# Side-chain replacements in a minibinder against ribosomal protein bS16

The starting design is a 72-residue minibinder that lays two helices and their adjoining loops against small ribosomal subunit protein bS16 of *Anaeromyxobacter dehalogenans*. All structures and changes in binding described here are computed, not measured in the laboratory.

Target: MAVVLRLSRAGTHKAPFYHVVATDSRNARDGKYLEDVGIYDPTKRPERIELKVERIEHWLKAGAKPSQTVAMILKRAAKAAAPAAPKA

Starting design: GELRLDFAKMSPEDQQDLINLFIDTVEYLLENPGNESARELIEFLIAQFRRNGVPEYDPEVRRYLEAWERQQ

A model of the two together, with the target as the first chain:
């Protein structure tokens, strides 16, 4: 079993938004997820990124692999929250 | 460090998640052109798609990319 962090599309016809979920990589799109760990809505001003950071860290430490799509969102969230601190 | 996406290393499911996000956001912007945050996301995604040759392989990405660029 491999756990991934991926986007799960939600919302309505012309008003989509997304959950970030921890899920078993074997689950179909109709399958259940293990945990909802955040929300991403690109249609807000500015974009809405609401992450349960401690839960995301839990899954990463447990070996979950973030999709590149989720990794992009995590990086955008870090830029929005942090001052201009040095990064390697 | 600027984030760069490598489509050759993305699973098909991850690629589809990103493509769906792009399509949904472009469809939103075509009806709501004044959203600068969404515009920045789309411009970033287009740059990544072009870097990875995605419009050559995905006709829906190509169609929505061209529709977006015609509006600009």
């Amino acid at each position: 079993m491999a756990v991934v962090l991926r986007l799960s599309r939600a919302g309505t016809h012309k008003a989509p938004f997304y959950h970030v979920v921890a899920t078993d990589s074997r689950n179909a799109r109709d399958g259940k997820y293990l945990e909802d760990v955040g929300i991403y809505d690109p249609t807000k001003r500015p974009e809405r990124i609401e992450l349960k950071v401690e839960r995301i860290e839990h899954w990463l430490k447990a070996g979950a692999k973030p999709s590149q799509t989720v990794a992009m969102i995590l990086k955008r969230a870090a830029k929005a929250a942090a001052p201009a601190a040095p990064k390697a | 460090g600027e984030l760069r996406l490598d489509f050759a290393k993305m699973s098909p499911e991850d690629q589809q998640d990103l493509i769906n996000l792009f399509i949904d956001t472009v469809e939103y912007l075509l009806e709501n052109p004044g959203n600068e945050s969404a515009r920045e996301l789309i411009e970033f995604l287009i740059a990544q798609f072009r870097r990875n040759g995605v419009p050559e392989y995905d006709p829906e990405v190509r169609r929505y990319l061209e529709a977006w660029e015609r509006q600009q």

The binder's N-terminal loop rests on the target helix bearing Gln68, Met72 and Lys75. Along binder helix 1, Asp14 hydrogen-bonds to target Gln68 and Thr69, Asp17 and Asp24 pair with target Arg6 and Arg9, and Leu21 lies against target Tyr18 and Tyr40. The next loop and helix 2 meet the target loop around Thr43. Each new design derives from the best so far, called the parent.

1. With Asp24→Leu + Asn35→Arg in place, the binder is predicted to fall far short of the parent. In the parent, Asp24 bonds to target Arg9 and Tyr18, and Asn35 to the backbone of target Thr43. Leucine cannot form a salt bridge, and arginine might repel target Arg45, but the variant cannot be placed reliably and neither replacement can be blamed alone.

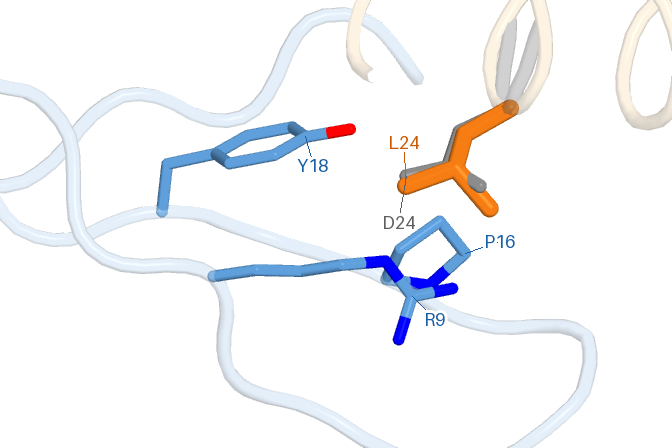
Asp24→Leu laid onto the parent's pose near target Arg9, Pro16 and Tyr18, with the old side chain gray, the new one orange and target residues blue. Only one of the repeated predictions is pictured each time, with dashes for its possible hydrogen bonds; some don't hold up in repeat predictions, and the text doesn't count them.

2. The Glu13→Gln variant's modelled grip is tighter than before, and it becomes the parent. Glutamate only grazes target Arg6, whereas neutral glutamine settles against it. This closer fit may outweigh the loss of binder Asp24's packing with target Arg9 and Tyr18, and of binder Tyr28's hydrogen bond to target Thr43.

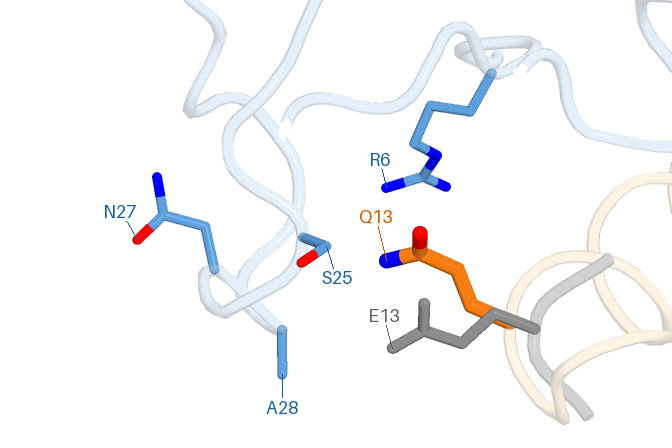
Glu13→Gln with target Arg6, Ser25, Asn27 and Ala28.

3. Incorporating Asp14→Glu is expected to reduce affinity sharply. Glutamate still touches target Ser67 and bonds to the backbone of target Gln68, but the hydrogen bonds to target Thr69 disappear. Since the charge is unchanged, the extra methylene probably puts the carboxylate out of register with the start of the target helix.

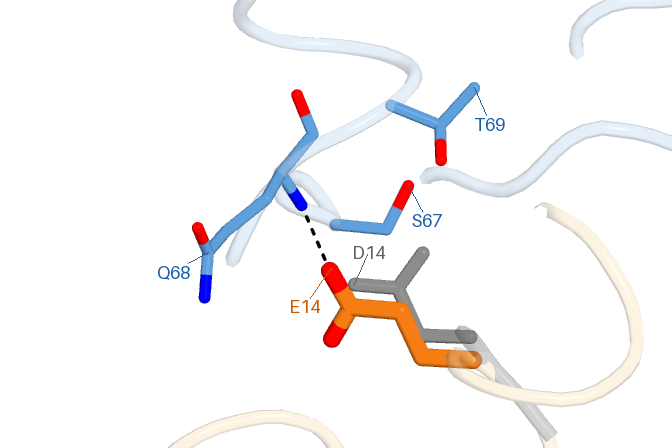
Asp14→Glu beside target Ser67, Gln68 and Thr69.

4. The Asp17→Glu variant is computed to bind less strongly than the parent. The longer side chain trades the salt bridge with target Arg6 for hydrogen bonds to target Leu7, Ser67 and Thr69. Binder Gln13 also leaves Arg6, and binder Asp14 loses part of its network, costs that the new contacts apparently fail to repay.

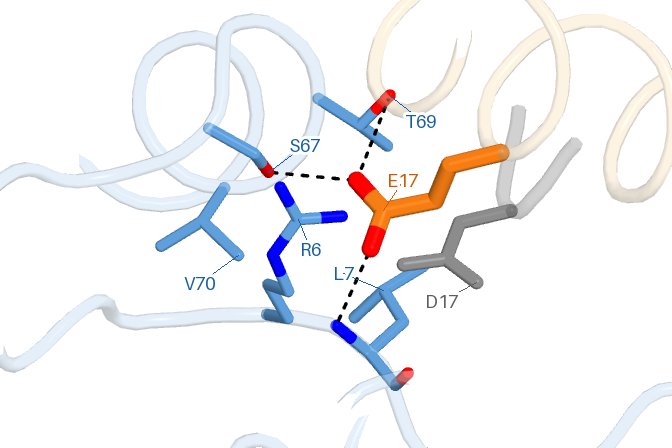
Asp17→Glu among target Arg6, Leu7, Ser67 and Thr69.

5. One would expect the Asn35→Glu variant to bind more weakly than the parent. Asparagine hydrogen-bonds to the backbone of target Thr43 and rests against target Arg45, while glutamate scarcely reaches either. An amide that can donate a hydrogen bond seems more useful here than a charge complementary to the arginine.

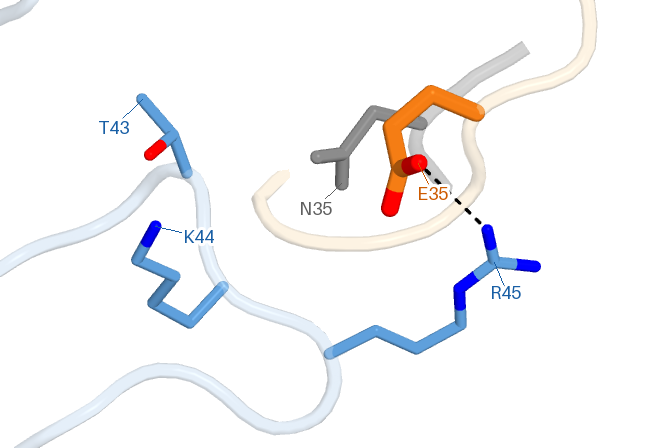
Asn35→Glu beside target Thr43, Lys44 and Arg45.

6. The affinity of the Ser37→Pro + Leu41→Arg variant is estimated to be far below the parent's. Parental Ser37 bonds to the target backbone at Lys44 and Glu47, and Leu41 contacts target Tyr40. Proline removes the hydroxyl and arginine brings charge to a nonpolar contact. Either could be harmful, but no dependable pose emerges to show how.

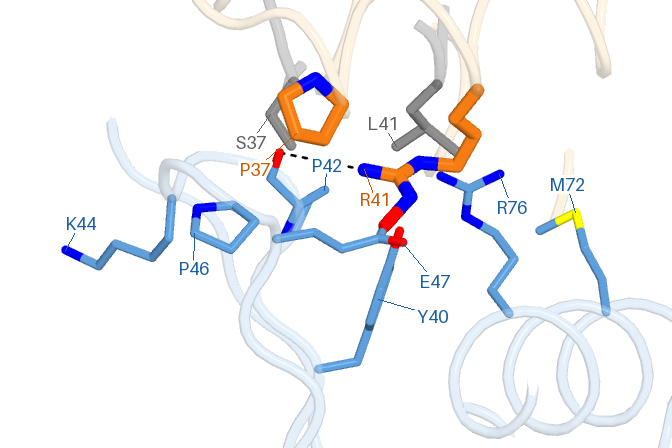
Ser37→Pro + Leu41→Arg with target Tyr40, Pro42, Lys44, Glu47 and Met72.

7. With Leu3→Phe in place, the binder is predicted to match the parent, which is retained. The ring keeps leucine's contacts with target Met72 and Lys75 and adds Ala71, while binder Glu31 loses its salt bridge to target Lys14. Broader coverage of the target helix brings no evident net benefit.

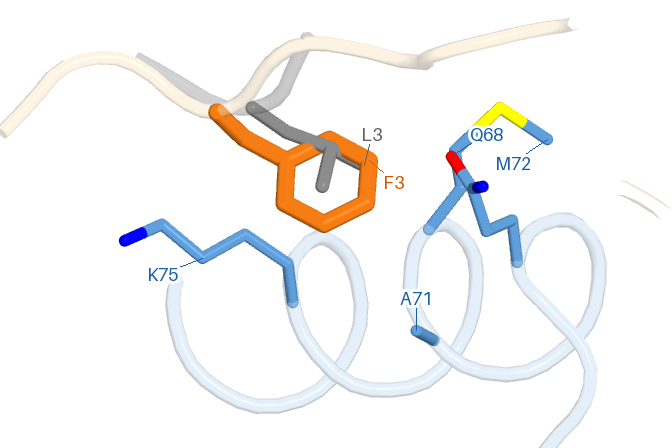
Leu3→Phe against target Gln68, Ala71, Met72 and Lys75.

8. The Leu41→Ile variant's modelled hold on the target is looser than before. Contact shifts from target Tyr40 to target Pro42 and Glu47. Both side chains are hydrophobic and equal in size, so branching nearer the backbone probably suits this site less well.

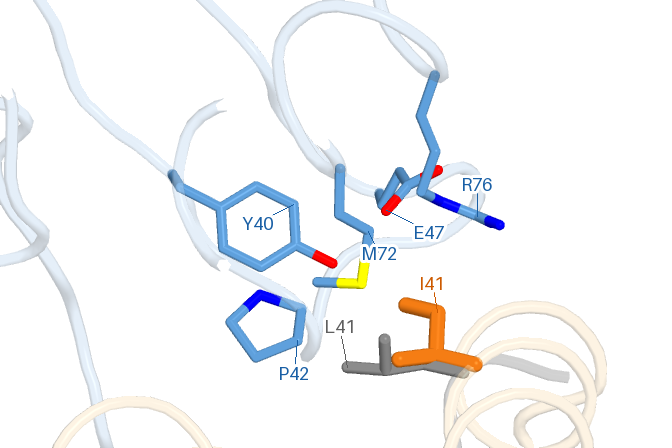
Leu41→Ile with target Tyr40, Pro42 and Glu47.

9. Introducing Ala38→Met is predicted to lower affinity. Alanine only brushes target Pro42, whereas methionine lies against both it and target Thr43. However, binder Ser37 loses its bond to target Glu47 and binder Leu41 leaves target Tyr40, suggesting that the added bulk displaces its neighbors.

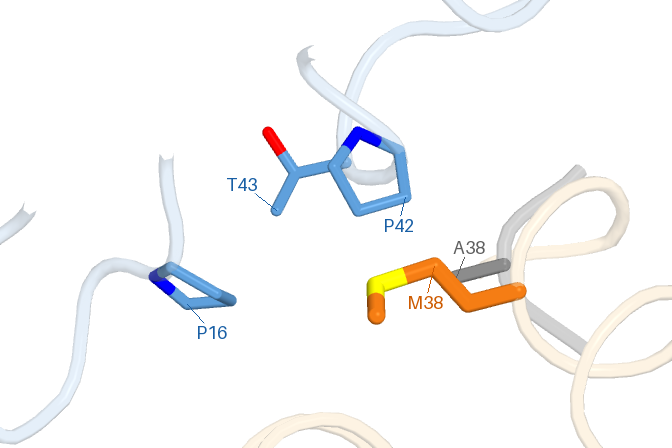
Ala38→Met near target Pro16, Pro42 and Thr43.

10. The Glu27→Asp variant is computed to bind about as strongly as the parent and is not carried forward. Either acid touches and hydrogen-bonds to target His13, so this contact appears to tolerate a shorter side chain.

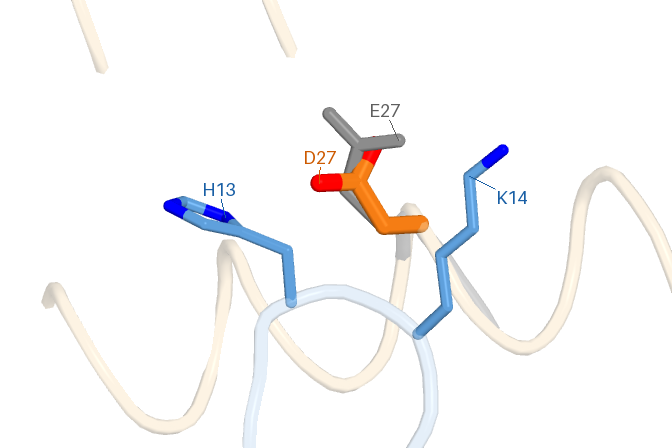
Glu27→Asp beside target His13 and Lys14.

11. One would expect the Tyr28→Ser variant to bind about as tightly as the parent, which stays. Serine keeps the contact with target Thr43 but gives up target Pro16. Elsewhere, gains such as binder Leu21 reaching target Pro42 may balance the losses, and the ring seems dispensable.

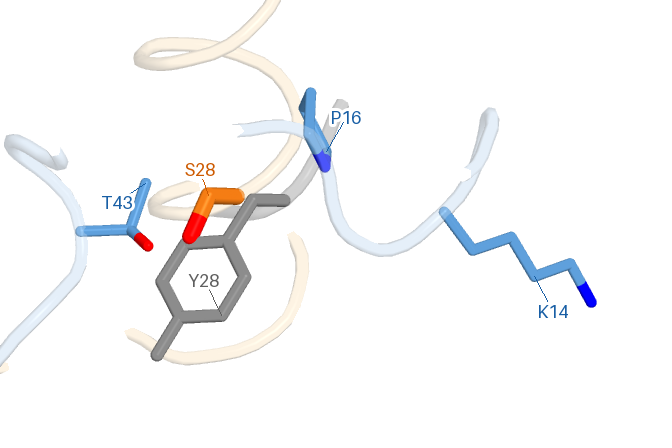
Tyr28→Ser with target Lys14, Pro16 and Thr43.

12. The Leu3→Tyr + Tyr28→His variant's estimated affinity is higher than the parent's, and both replacements are carried forward. Tyrosine adds target Ala71 to leucine's contacts, while histidine keeps target Thr43 and releases Pro16. Binder Glu40 also gains a salt bridge to target Arg76. Phenylalanine and serine reach the same partners from these positions without benefit, so direct contacts do not explain the gain, and neither replacement earns sole credit.

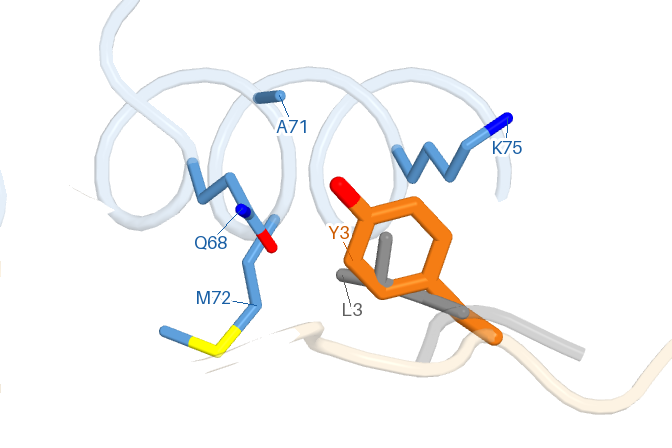
Leu3→Tyr against target Gln68, Ala71, Met72 and Lys75.

13. With Tyr3→Trp in place, the binder is predicted to outbind the parent, and succeeds it. Tryptophan stays on target Ala71 and Met72, leaves Lys75, and now lies against target Gln68 and hydrogen-bonds to its backbone. The indole offers a broad nonpolar face together with an NH donor, which plausibly suits this helix.

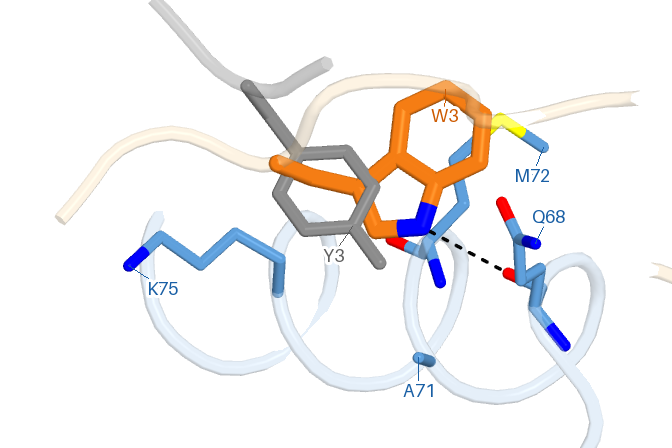
Tyr3→Trp against target Gln68, Ala71, Met72 and Lys75.

14. The Asp6→Pro + Ala38→Leu variant's computed grip is far looser than before, and its pose is uncertain. In the parent, the Asp6 backbone bonds to target Gln68, and Ala38 skims target Pro42. Proline restricts the backbone and lacks its NH, while leucine may crowd the site as methionine seems to. Their effects cannot be separated.

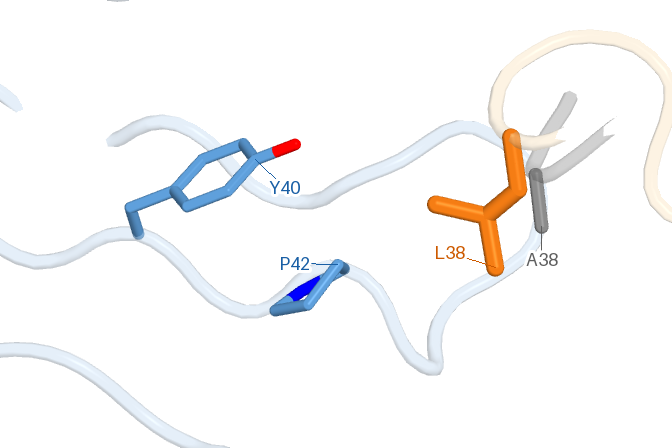
Ala38→Leu near target Tyr40 and Pro42.

15. Incorporating Gly34→Trp is expected to leave affinity essentially unaltered, and the parent stands. Like glycine, tryptophan makes only glancing contact with target Arg45, so its large ring apparently finds little to engage.

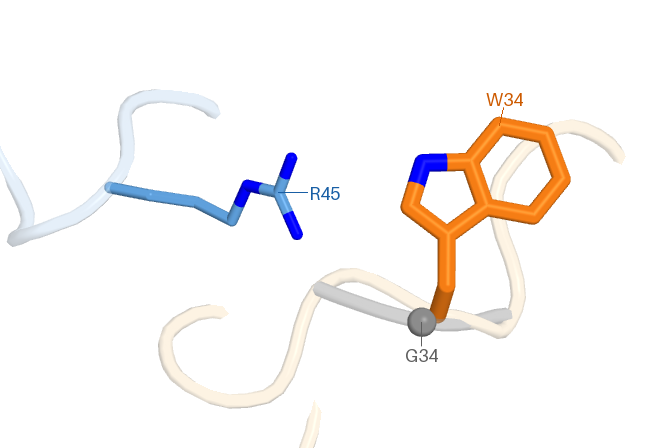
Gly34→Trp near target Arg45.

16. The Arg4→Thr variant is modelled as binding about as strongly as the parent and is not adopted. Both residues hardly meet target Gln68, suggesting that this side chain contributes little. Binder Trp3 gains contact with target Lys75, to no clear effect.

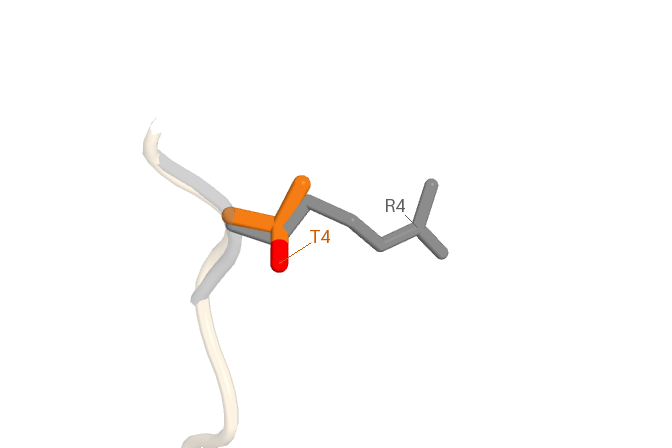
Arg4→Thr, with no target residue close enough to be drawn.

17. One would expect the Asn35→Thr variant to bind far more weakly than the parent. Threonine loses both the hydrogen bond to the backbone of target Thr43 and the packing against target Arg45. Although polar, it is shorter and branched, and probably cannot reproduce the amide's reach.

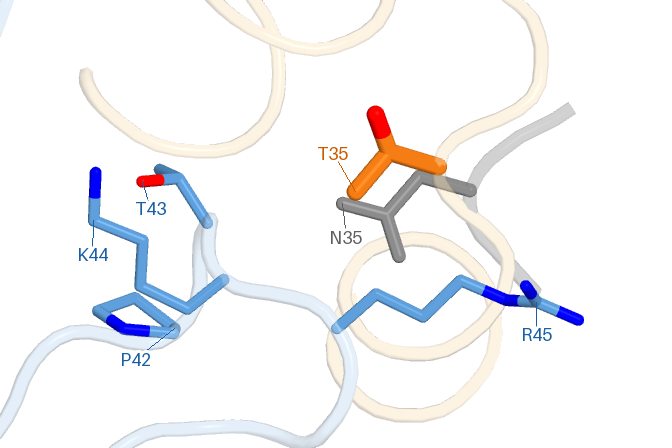
Asn35→Thr beside target Pro42, Thr43, Lys44 and Arg45.

The best design overall is design 13, which differs from the start by Leu3→Trp + Glu13→Gln + Tyr28→His. It is predicted to bind far better than the starting design, with a confidently modelled interface.

Final design: GEWRLDFAKMSPQDQQDLINLFIDTVEHLLENPGNESARELIEFLIAQFRRNGVPEYDPEVRRYLEAWERQQ

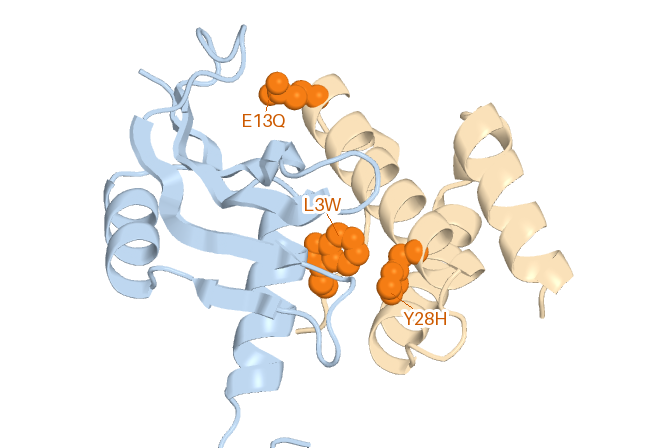
The final complex, with the target pale blue, the binder pale orange and the side chains that differ from the start as orange spheres.

Against this target, the predictions favor precisely sized polar side chains at the binder's main anchors: aspartate at 14 for target Ser67 to Thr69, aspartate at 17 for target Arg6, and asparagine at 35 for the backbone of target Thr43. They also favor glutamine at binder position 13 against target Arg6, tryptophan at 3 across target Gln68, Ala71 and Met72, and leucine at 41, which finally rests on target Met72 and Arg76. Binder Asp24, paired with target Arg9, and the nonpolar binder residues Leu21 and Phe44 also support the modelled interface, though none is tested alone.

Binder positions 4, 27, 28 and 34 tolerate the replacements tried. The predictions disfavor lengthening either Asp14 or Asp17, exchanging Asn35 for glutamate or threonine, enlarging Ala38, and placing isoleucine at 41. Proline at 6 or 37, leucine at 24 and arginine at 35 or 41 are also suspect, although that evidence comes only from paired replacements.